The target is a YezG family immunity protein from Bombella.

Target sequence: MLSFMKRREIMDALYGAMLSSIEGDFDKAECEFSYETSEDRSYSVGSSFHYELDGKIFHCPLAEQALGQVSVAVPALHKLMQESGQGNWDKFTMTFPKDGSVSLKFHNV

Starting nanobody, numbered sequentially rather than by an antibody scheme: DVQLVESGGGLVQPGGSLRLSCAASESTFSDYIMAWYRQGPGEQRELVAVIFSDGDTRYADSVKGRFTISRDNAKNMVYLLMSNLRPEDTAVYYCNRDFGDPWGQGTQVTVSS

Structure prediction before any mutation:
């Protein structure tokens, strides 16, 4: 299914953006992505990123070279989920441990 | 595997207009999300506009009301109509599909009196 494959590509882009923003080792990474739209079709994407290593938390920005792709991926996910009736969120959190599965938590408006 | 070629840039006066073009070589063009980005001198690449496969559009706040993204799926083309141009719109403009493709050379837009 094309929309299922598109969602996977979006997730891979966001995962890659987070991974490329970590220098060295980590135990767990987490990013809250925010998406705001206006009636004039303008929008903005925000991010709040951190990772943990040995019980310490490191707050840092996403890598600058990844911000462009994140700026397309987040609204693309929102559009895709609106088409299936699931796009009532204005932010979501992506979390993954170093050796585990990615999890998503959407914050509905 | 996919080639995206930007064109239509040039030197223009403030308040002027330009139309940028992006030609794609891939036969499945209509399935992709297409976007325009720009990179100003000493700046990072930023999103300008996105057009979804169904024709819906979104714009960065800095260009809303002045720029229009469009697509012609029969010709595998994406366009950016830029109106009321300002000096801060000076940048190299790039088109891209989805999220992961290599960047092309772009097309230079210079807004200067």
């Amino acid at each position: 299914m094309l929309s299922f494959m598109k969602r996977r590509e979006i997730m891979d882009a966001l995962y890659g953006a987070m991974l490329s923003s970590i220098e060295g080792d980590f135990d767990k990474a987490e990013c809250e992505f925010s998406y705001e739209t206006s009636e004039d079709r303008s929008y903005s994407v925000g991010s709040s990123f951190h990772y943990e290593l040995d019980g310490k938390i490191f707050h840092c920005p996403l890598a600058e070279q990844a911000l462009g792709q994140v700026s397309v991926a987040v609204p693309a996910l929102h559009k895709l989920m609106q088409e299936s009736g699931q796009g009532n969120w204005d932010k979501f959190t992506m979390t993954f441990p170093k050796d585990g599965s990615v999890s998503l938590k959407f914050h509905n408006v | 595997d996919v080639q995206l070629v930007e064109s239509g840039g040039g030197l223009v006066q403030p308040g002027g207009s330009l139309r940028l073009s992006c030609a794609a070589s891939e036969s499945t063009f209509s399935d992709y999300i297409m976007a325009w980005y720009r990179q100003g001198p000493g700046e990072q690449r930023e999103l300008v506009a996105v057009i979804f496969s169904d024709g819906d559009t979104r714009y960065a706040d800095s260009v809303k009301g002045r720029f229009t993204i469009s697509r012609d799926n029969a010709k595998n083309m994406v366009y950016l109509l830029m109106s009321n141009l300002r000096p801060e719109d000076t940048a190299v403009y790039y088109c891209n599909r989805d999220f992961g493709d290599p960047w092309g050379q772009g097309t230079q837009v210079t807004v200067s009196s």

Every structure here is predicted, and every verdict on binding is computed from those models rather than measured.

## Mutant 1

Problem: What does A35M, in the binder's CDR1, do to predicted binding?

Solution: Predicted binding is reduced. Binder Ala35 only grazes Val72 on a target helix, and with methionine the complex cannot be modelled reliably. There may be too little room for a long side chain. The starting design remains the parent sequence.

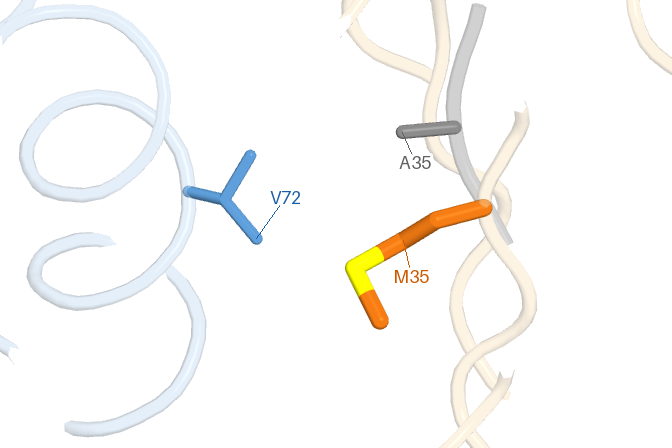
A35M beside target Val72, with the old side chain gray, the new one orange and target residues blue. Dashes in these pictures mark polar contacts in a single prediction; some don't hold up in repeat predictions, and the text doesn't count them.

## Mutant 2

Problem: How does the charge reversal D54R in CDR2 fare?

Solution: The mutant is predicted to bind more weakly and is set aside. Binder Asp54 forms a salt bridge with target Lys79 but also lies near the negative Glu83. Arginine could in principle pair with Glu83, yet no dependable binding arrangement emerges. Keeping the bridge to Lys79 probably matters more.

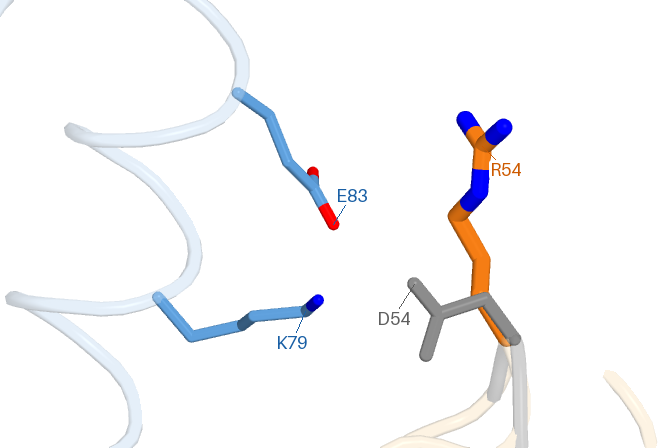
D54R laid onto the parent pose, with target Lys79 and Glu83.

## Mutant 3

Problem: What follows from F99N in CDR3?

Solution: Predicted binding is reduced, so phenylalanine stays. Binder Phe99 rests against two helical stretches of the target, touching Glu9, Ile10 and Ala13 on one and Val72 and Ala73 on the other. Small, polar asparagine is likely a poor filler for this mostly nonpolar site, and the mutant's placement is uncertain.

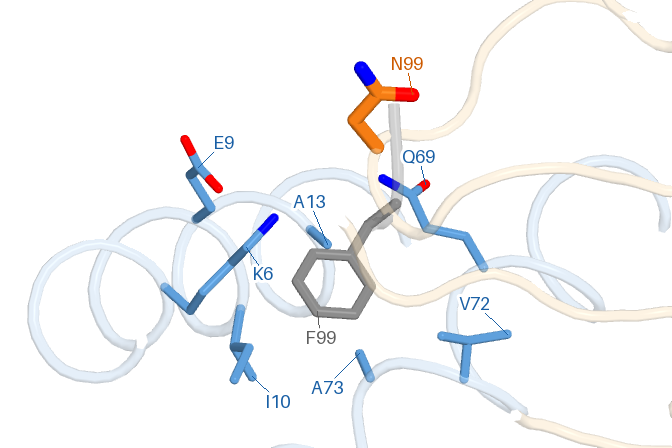
F99N among target Glu9, Ile10, Ala13, Val72 and Ala73.

## Mutant 4

Problem: What is the effect of Y32F/D56F, in CDR1 and CDR2?

Solution: The pair is predicted to weaken binding and is dropped. Binder Tyr32 has no consistent contact with the target, whereas Asp56 forms salt bridges with target Arg41 and Lys79. The mutant gives no trustworthy complex. Removing the charge that serves both bridges is the likelier cause, although neither change is tested alone.

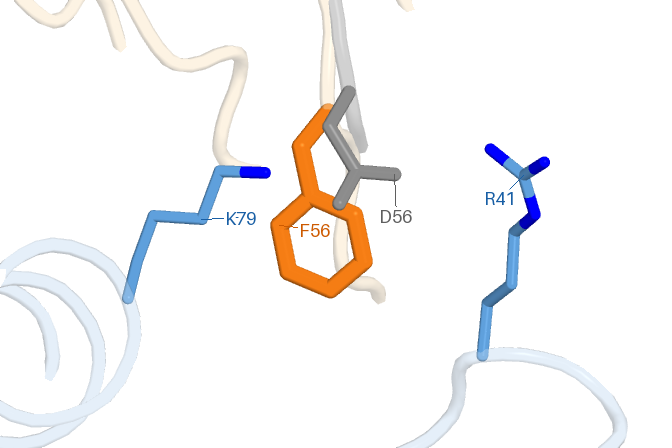
D56F laid onto the parent pose, with target Arg41 and Lys79.

## Mutant 5

Problem: How does F99W compare with the parent sequence?

Solution: Predicted binding is reduced, and Phe99 is again retained. Tryptophan is aromatic too, but the model no longer places the binder with confidence. Taken with the asparagine result, this suggests that the site around target Ile10, Ala13 and Val72 suits a nonpolar group of about phenylalanine's size.

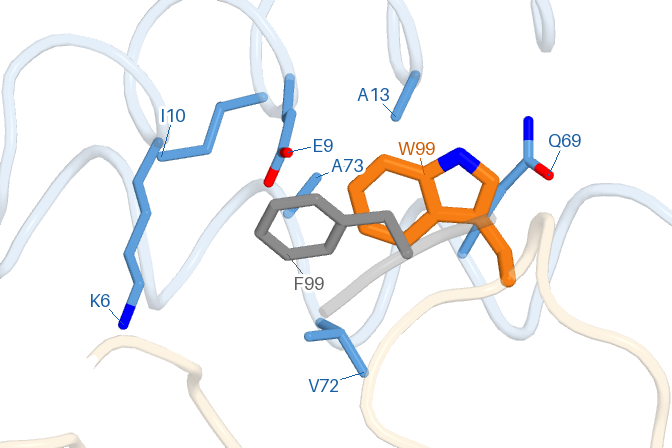
F99W among target Glu9, Ile10, Ala13, Val72 and Ala73.

## Mutant 6

Problem: What does Y59T in CDR2 do?

Solution: Predicted binding is improved, and this mutant becomes the parent sequence. Binder Tyr59 makes backbone hydrogen bonds with Arg41 and Tyr43 on a target strand, and its ring leans on Arg41. Threonine gives up the ring contact but keeps the hydrogen bonds. It is compact and favors an extended backbone, which may suit this strand-like pairing.

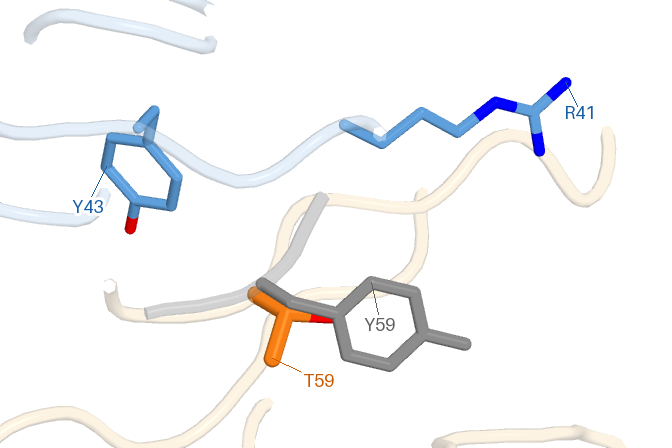
Y59T beside target Arg41 and Tyr43.

## Mutant 7

Problem: What happens with D31Y/T57V, in CDR1 and CDR2?

Solution: Predicted binding is greatly reduced, and neither change is kept. In the parent sequence, binder Asp31 just brushes target Lys6, and Thr57 does the same with target Arg41. The mutant has no reliable pose. Such light contacts do not explain the loss, and it cannot be assigned to either change.

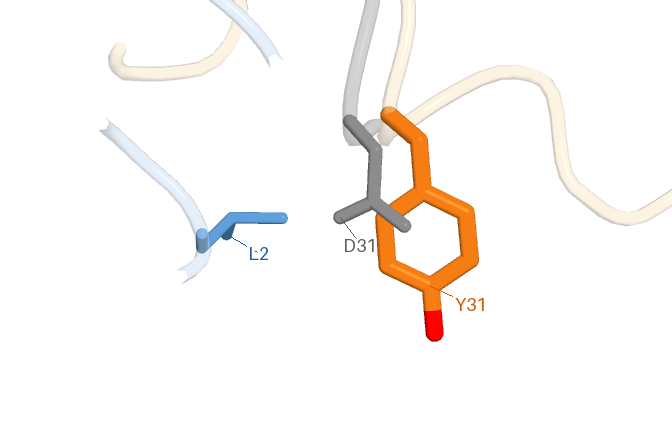
D31Y with target Leu2.

## Mutant 8

Problem: How does T57A fare?

Solution: The mutant is predicted to bind more tightly and joins Y59T in the parent sequence. Like threonine, binder Ala57 hardly touches target Arg41. The gains are nearby: binder Asp56 now lies against target Lys79, and Asp61 contacts target Tyr43 and forms a backbone hydrogen bond with it. A smaller, unbranched residue may let this stretch settle along the target strand.

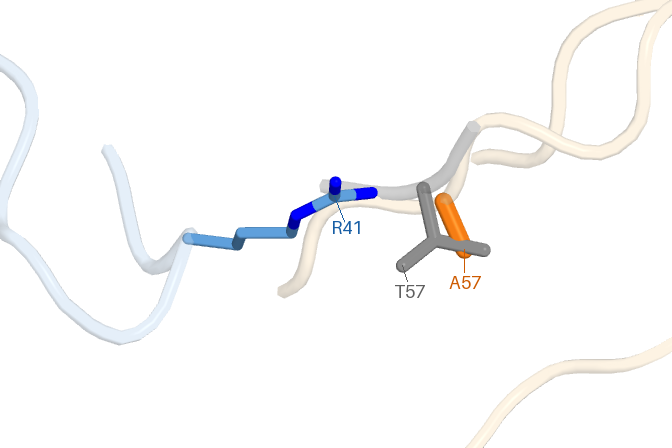
T57A beside target Arg41.

## Mutant 9

Problem: What is the effect of T59L?

Solution: Predicted binding is sharply reduced, so Thr59 stays. This binder residue pairs through its backbone with target Arg41 and Tyr43, and with leucine the docking becomes uncertain. Bulk alone is an unlikely reason, since the larger tyrosine supports the same pairing. Leucine's weaker preference for strands, or its lack of a hydroxyl, may be responsible.

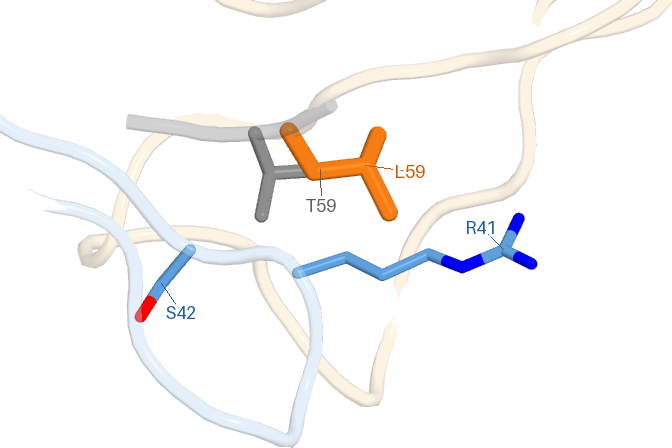
T59L beside target Arg41 and Ser42.

## Mutant 10

Problem: What comes of F52Y/D54Y in CDR2?

Solution: The mutant is predicted to bind far more weakly and is discarded. Binder Phe52 covers Pro75, Ala76 and Lys79 on a target helix, while Asp54 pairs with the charge of Lys79. The changes add a hydroxyl to the first and remove the charge from the second, and no convincing complex results. Either or both could be the cause.

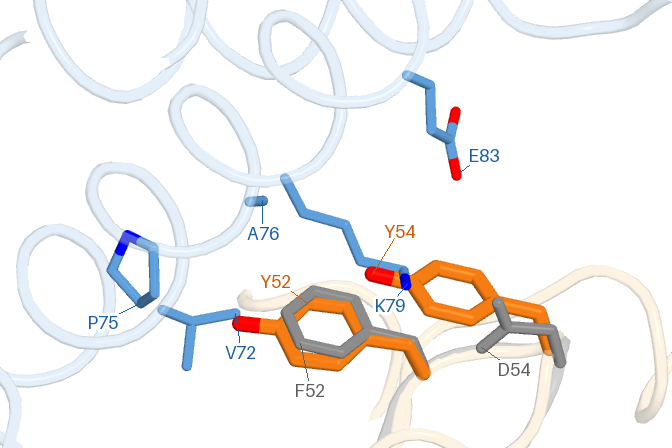
F52Y/D54Y laid onto the parent pose, with target Pro75, Ala76, Lys79 and Glu83.

## Mutant 11

Problem: What does R58L in CDR2 do to predicted binding?

Solution: It is improved, and R58L is carried forward. Binder Arg58 hydrogen-bonds to target Tyr35 and lies against Tyr43, but its positive charge is close to that of target Lys79. Leucine fits against both Arg41 and Tyr43 of the target. Relief of the repulsion and this nonpolar packing apparently outweigh losing the hydrogen bond and binder Asp56's packing against Lys79.

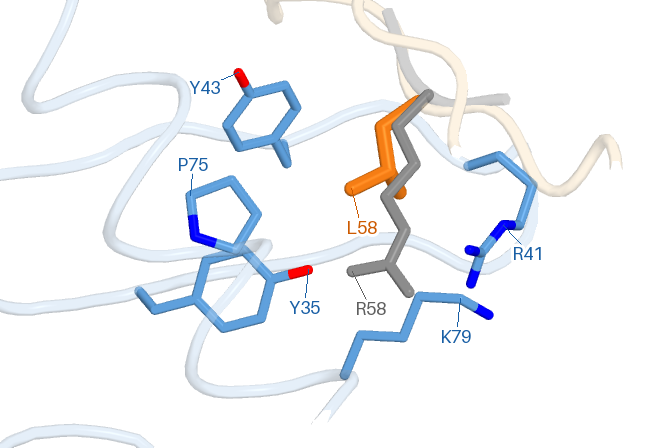
R58L with target Tyr35, Arg41, Tyr43 and Lys79.

## Mutant 12

Problem: How does F52M compare with the parent sequence?

Solution: Predicted binding is much reduced, and Phe52 is kept. Binder Met52 still reaches target Ala76 and Lys79 but misses Pro75. Binder Asp56 regains its packing against Lys79, which does not compensate. A flexible chain probably covers this helix surface less well than a flat, nonpolar ring.

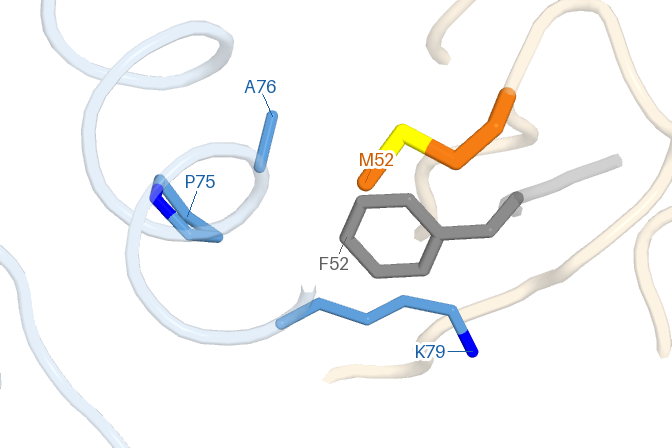
F52M against target Pro75, Ala76 and Lys79.

## Mutant 13

Problem: What follows from L58V?

Solution: The mutant is predicted to bind much more weakly, so leucine stays. Binder Leu58 contacts target Arg41 and Tyr43, whereas valine leaves the complex poorly defined. Being uncharged is evidently not enough. Both arginine and leucine reach Tyr43, and valine may be too short or branch too near the backbone.

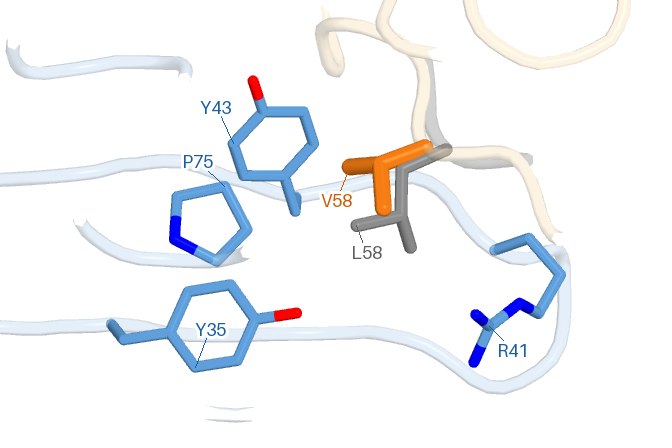
L58V laid onto the parent pose, with target Tyr35, Arg41, Tyr43 and Pro75.

## Mutant 14

Problem: What is the effect of L58G/D98Q, in CDR2 and CDR3?

Solution: Predicted binding is greatly reduced, and both changes are dropped. Glycine removes the binder side chain that lies on target Arg41 and Tyr43. Glutamine removes the charge with which binder Asp98 pairs with target Lys6, though it should also ease repulsion from target Glu9. The binder's position becomes uncertain, and the two effects cannot be separated.

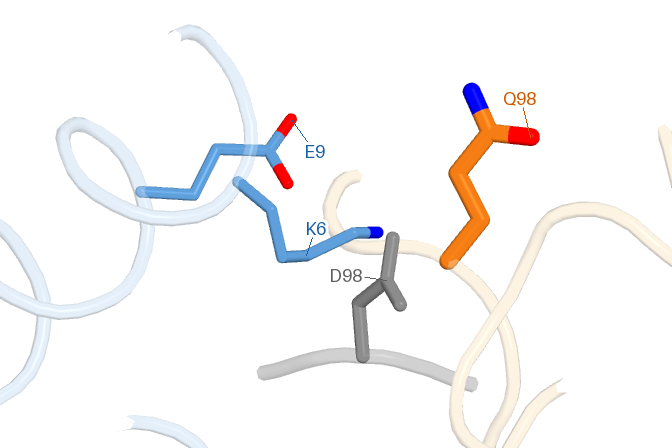
D98Q laid onto the parent pose, with target Lys6 and Glu9.

## Mutant 15

Problem: How does D54E fare?

Solution: Predicted binding is strongly reduced, and Asp54 remains. Binder Glu54 keeps the negative charge, yet it loses the salt bridge to target Lys79 while staying near target Glu83. Renewed packing of binder Asp56 on Lys79 does not make up for this. One extra methylene seems to misplace the carboxylate, leaving the repulsion without the attraction.

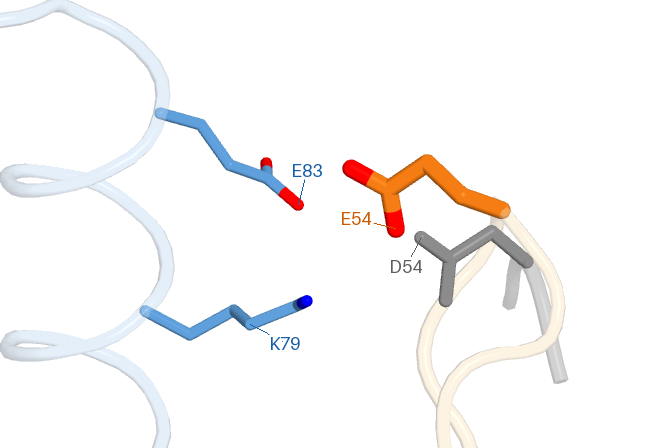
D54E with target Lys79 and Glu83.

## Mutant 16

Problem: What happens with V50L/S53P in CDR2?

Solution: The mutant is predicted to bind more tightly and becomes the parent sequence. Binder Val50 touches only target Tyr43, while leucine also reaches Val72 and Pro75, linking the strand and helix surfaces. Binder Ile33 gains contact with Val72 too. Neither serine nor proline at binder position 53 consistently touches the target, though proline might stiffen the loop. Fuller nonpolar packing is a plausible explanation, but the credit belongs to the pair.

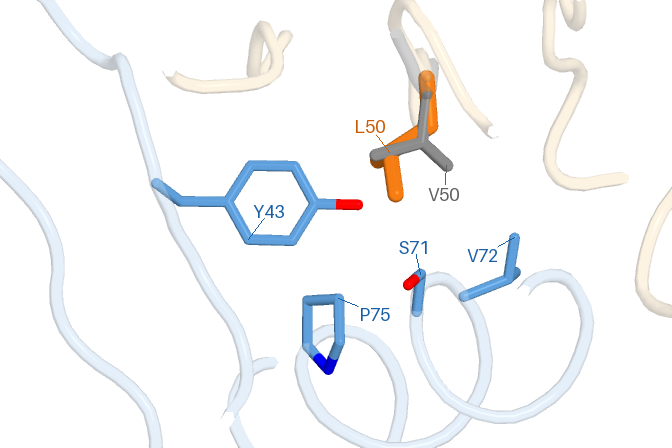
V50L with target Tyr43, Ser71, Val72 and Pro75.

## Mutant 17

Problem: What does F52H do?

Solution: Predicted binding is reduced, so the parent sequence stands. Binder His52 keeps contact with target Lys79 but loses Pro75 and Ala76, and binder Leu50 no longer reaches target Val72. A smaller, more polar ring appears to suit this patch poorly. As with methionine, weaker predicted binding accompanies the loss of Pro75.

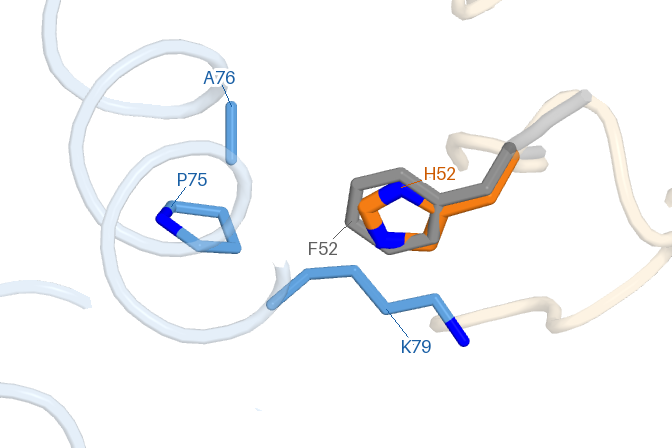
F52H with target Pro75, Ala76 and Lys79.

## Mutant 18

Problem: What is the effect of D98Y in CDR3?

Solution: The mutant is predicted to bind far more weakly and is not kept. Binder Tyr98 loses the salt bridge to target Lys6 and finds no lasting contact in its place. The binder shifts, so that its Phe52 leaves target Pro75 and its Phe99 leaves target Glu9 and Ile10. The bridge may help hold the whole binder in position, despite the nearby negative charge of Glu9.

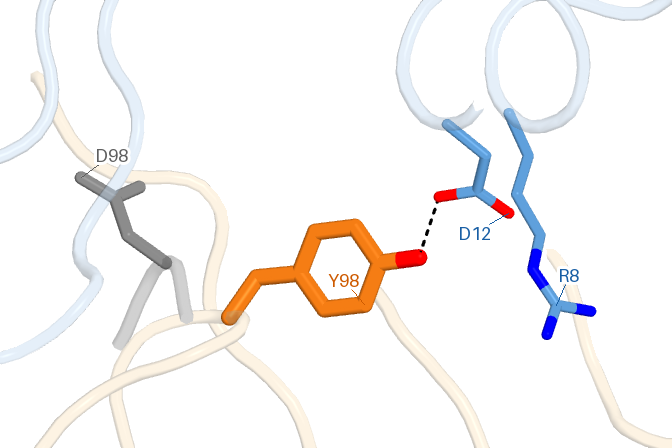
D98Y with the parent binder laid onto the new pose, showing target Arg8 and Asp12.

## What the target wants

The best design is mutant 16, carrying V50L/S53P/T57A/R58L/Y59T. Its predicted binding is greatly improved over the start, and its interface is modelled with confidence.

Final sequence: DVQLVESGGGLVQPGGSLRLSCAASESTFSDYIMAWYRQGPGEQRELVALIFPDGDALTADSVKGRFTISRDNAKNMVYLLMSNLRPEDTAVYYCNRDFGDPWGQGTQVTVSS

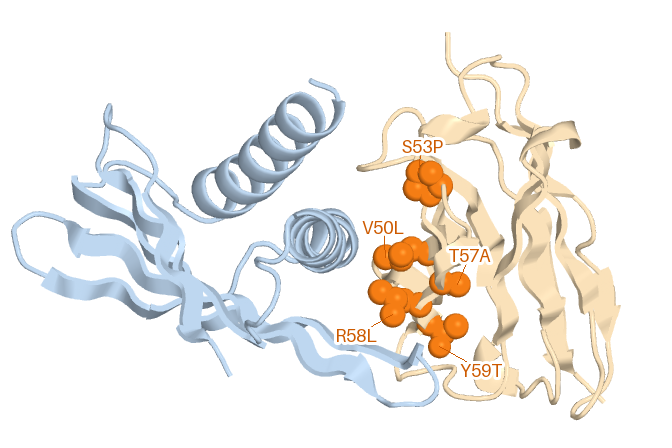
The final complex, with the target pale blue, the binder pale orange and the side chains that differ from the start as orange spheres.

On the target's helices, the predictions favor closely fitted nonpolar side chains. Binder Phe99 occupies the site around target Ile10, Ala13, Val72 and Ala73, and Phe52 covers target Pro75, Ala76 and Lys79. Between helix and strand, binder Ile33, Leu47 and Leu50 gather around target Val72, with both leucines also touching Tyr43. Leu50 is supported only in combination with Pro53.

Along the target strand, they favor backbone pairing with Arg41 and Tyr43 through binder Ala57, Thr59 and Asp61. A small residue suits position 57, threonine suits 59, and 58 does best with leucine, which is uncharged and long enough to pack.

Target Lys6, Arg41 and Lys79 are met by binder Asp98, Asp56 and Asp54. The models favor keeping these aspartates, although Asp56 is changed only as part of a pair.

The predictions argue against lengthening Asp54 or reversing its charge, putting tyrosine at 98, and swapping either interface phenylalanine for the smaller, larger or more flexible residues tried. They also disfavor methionine at 35, valine at 58 and leucine at 59. On this target, similar chemistry is often not enough, and reach and shape appear to matter as well.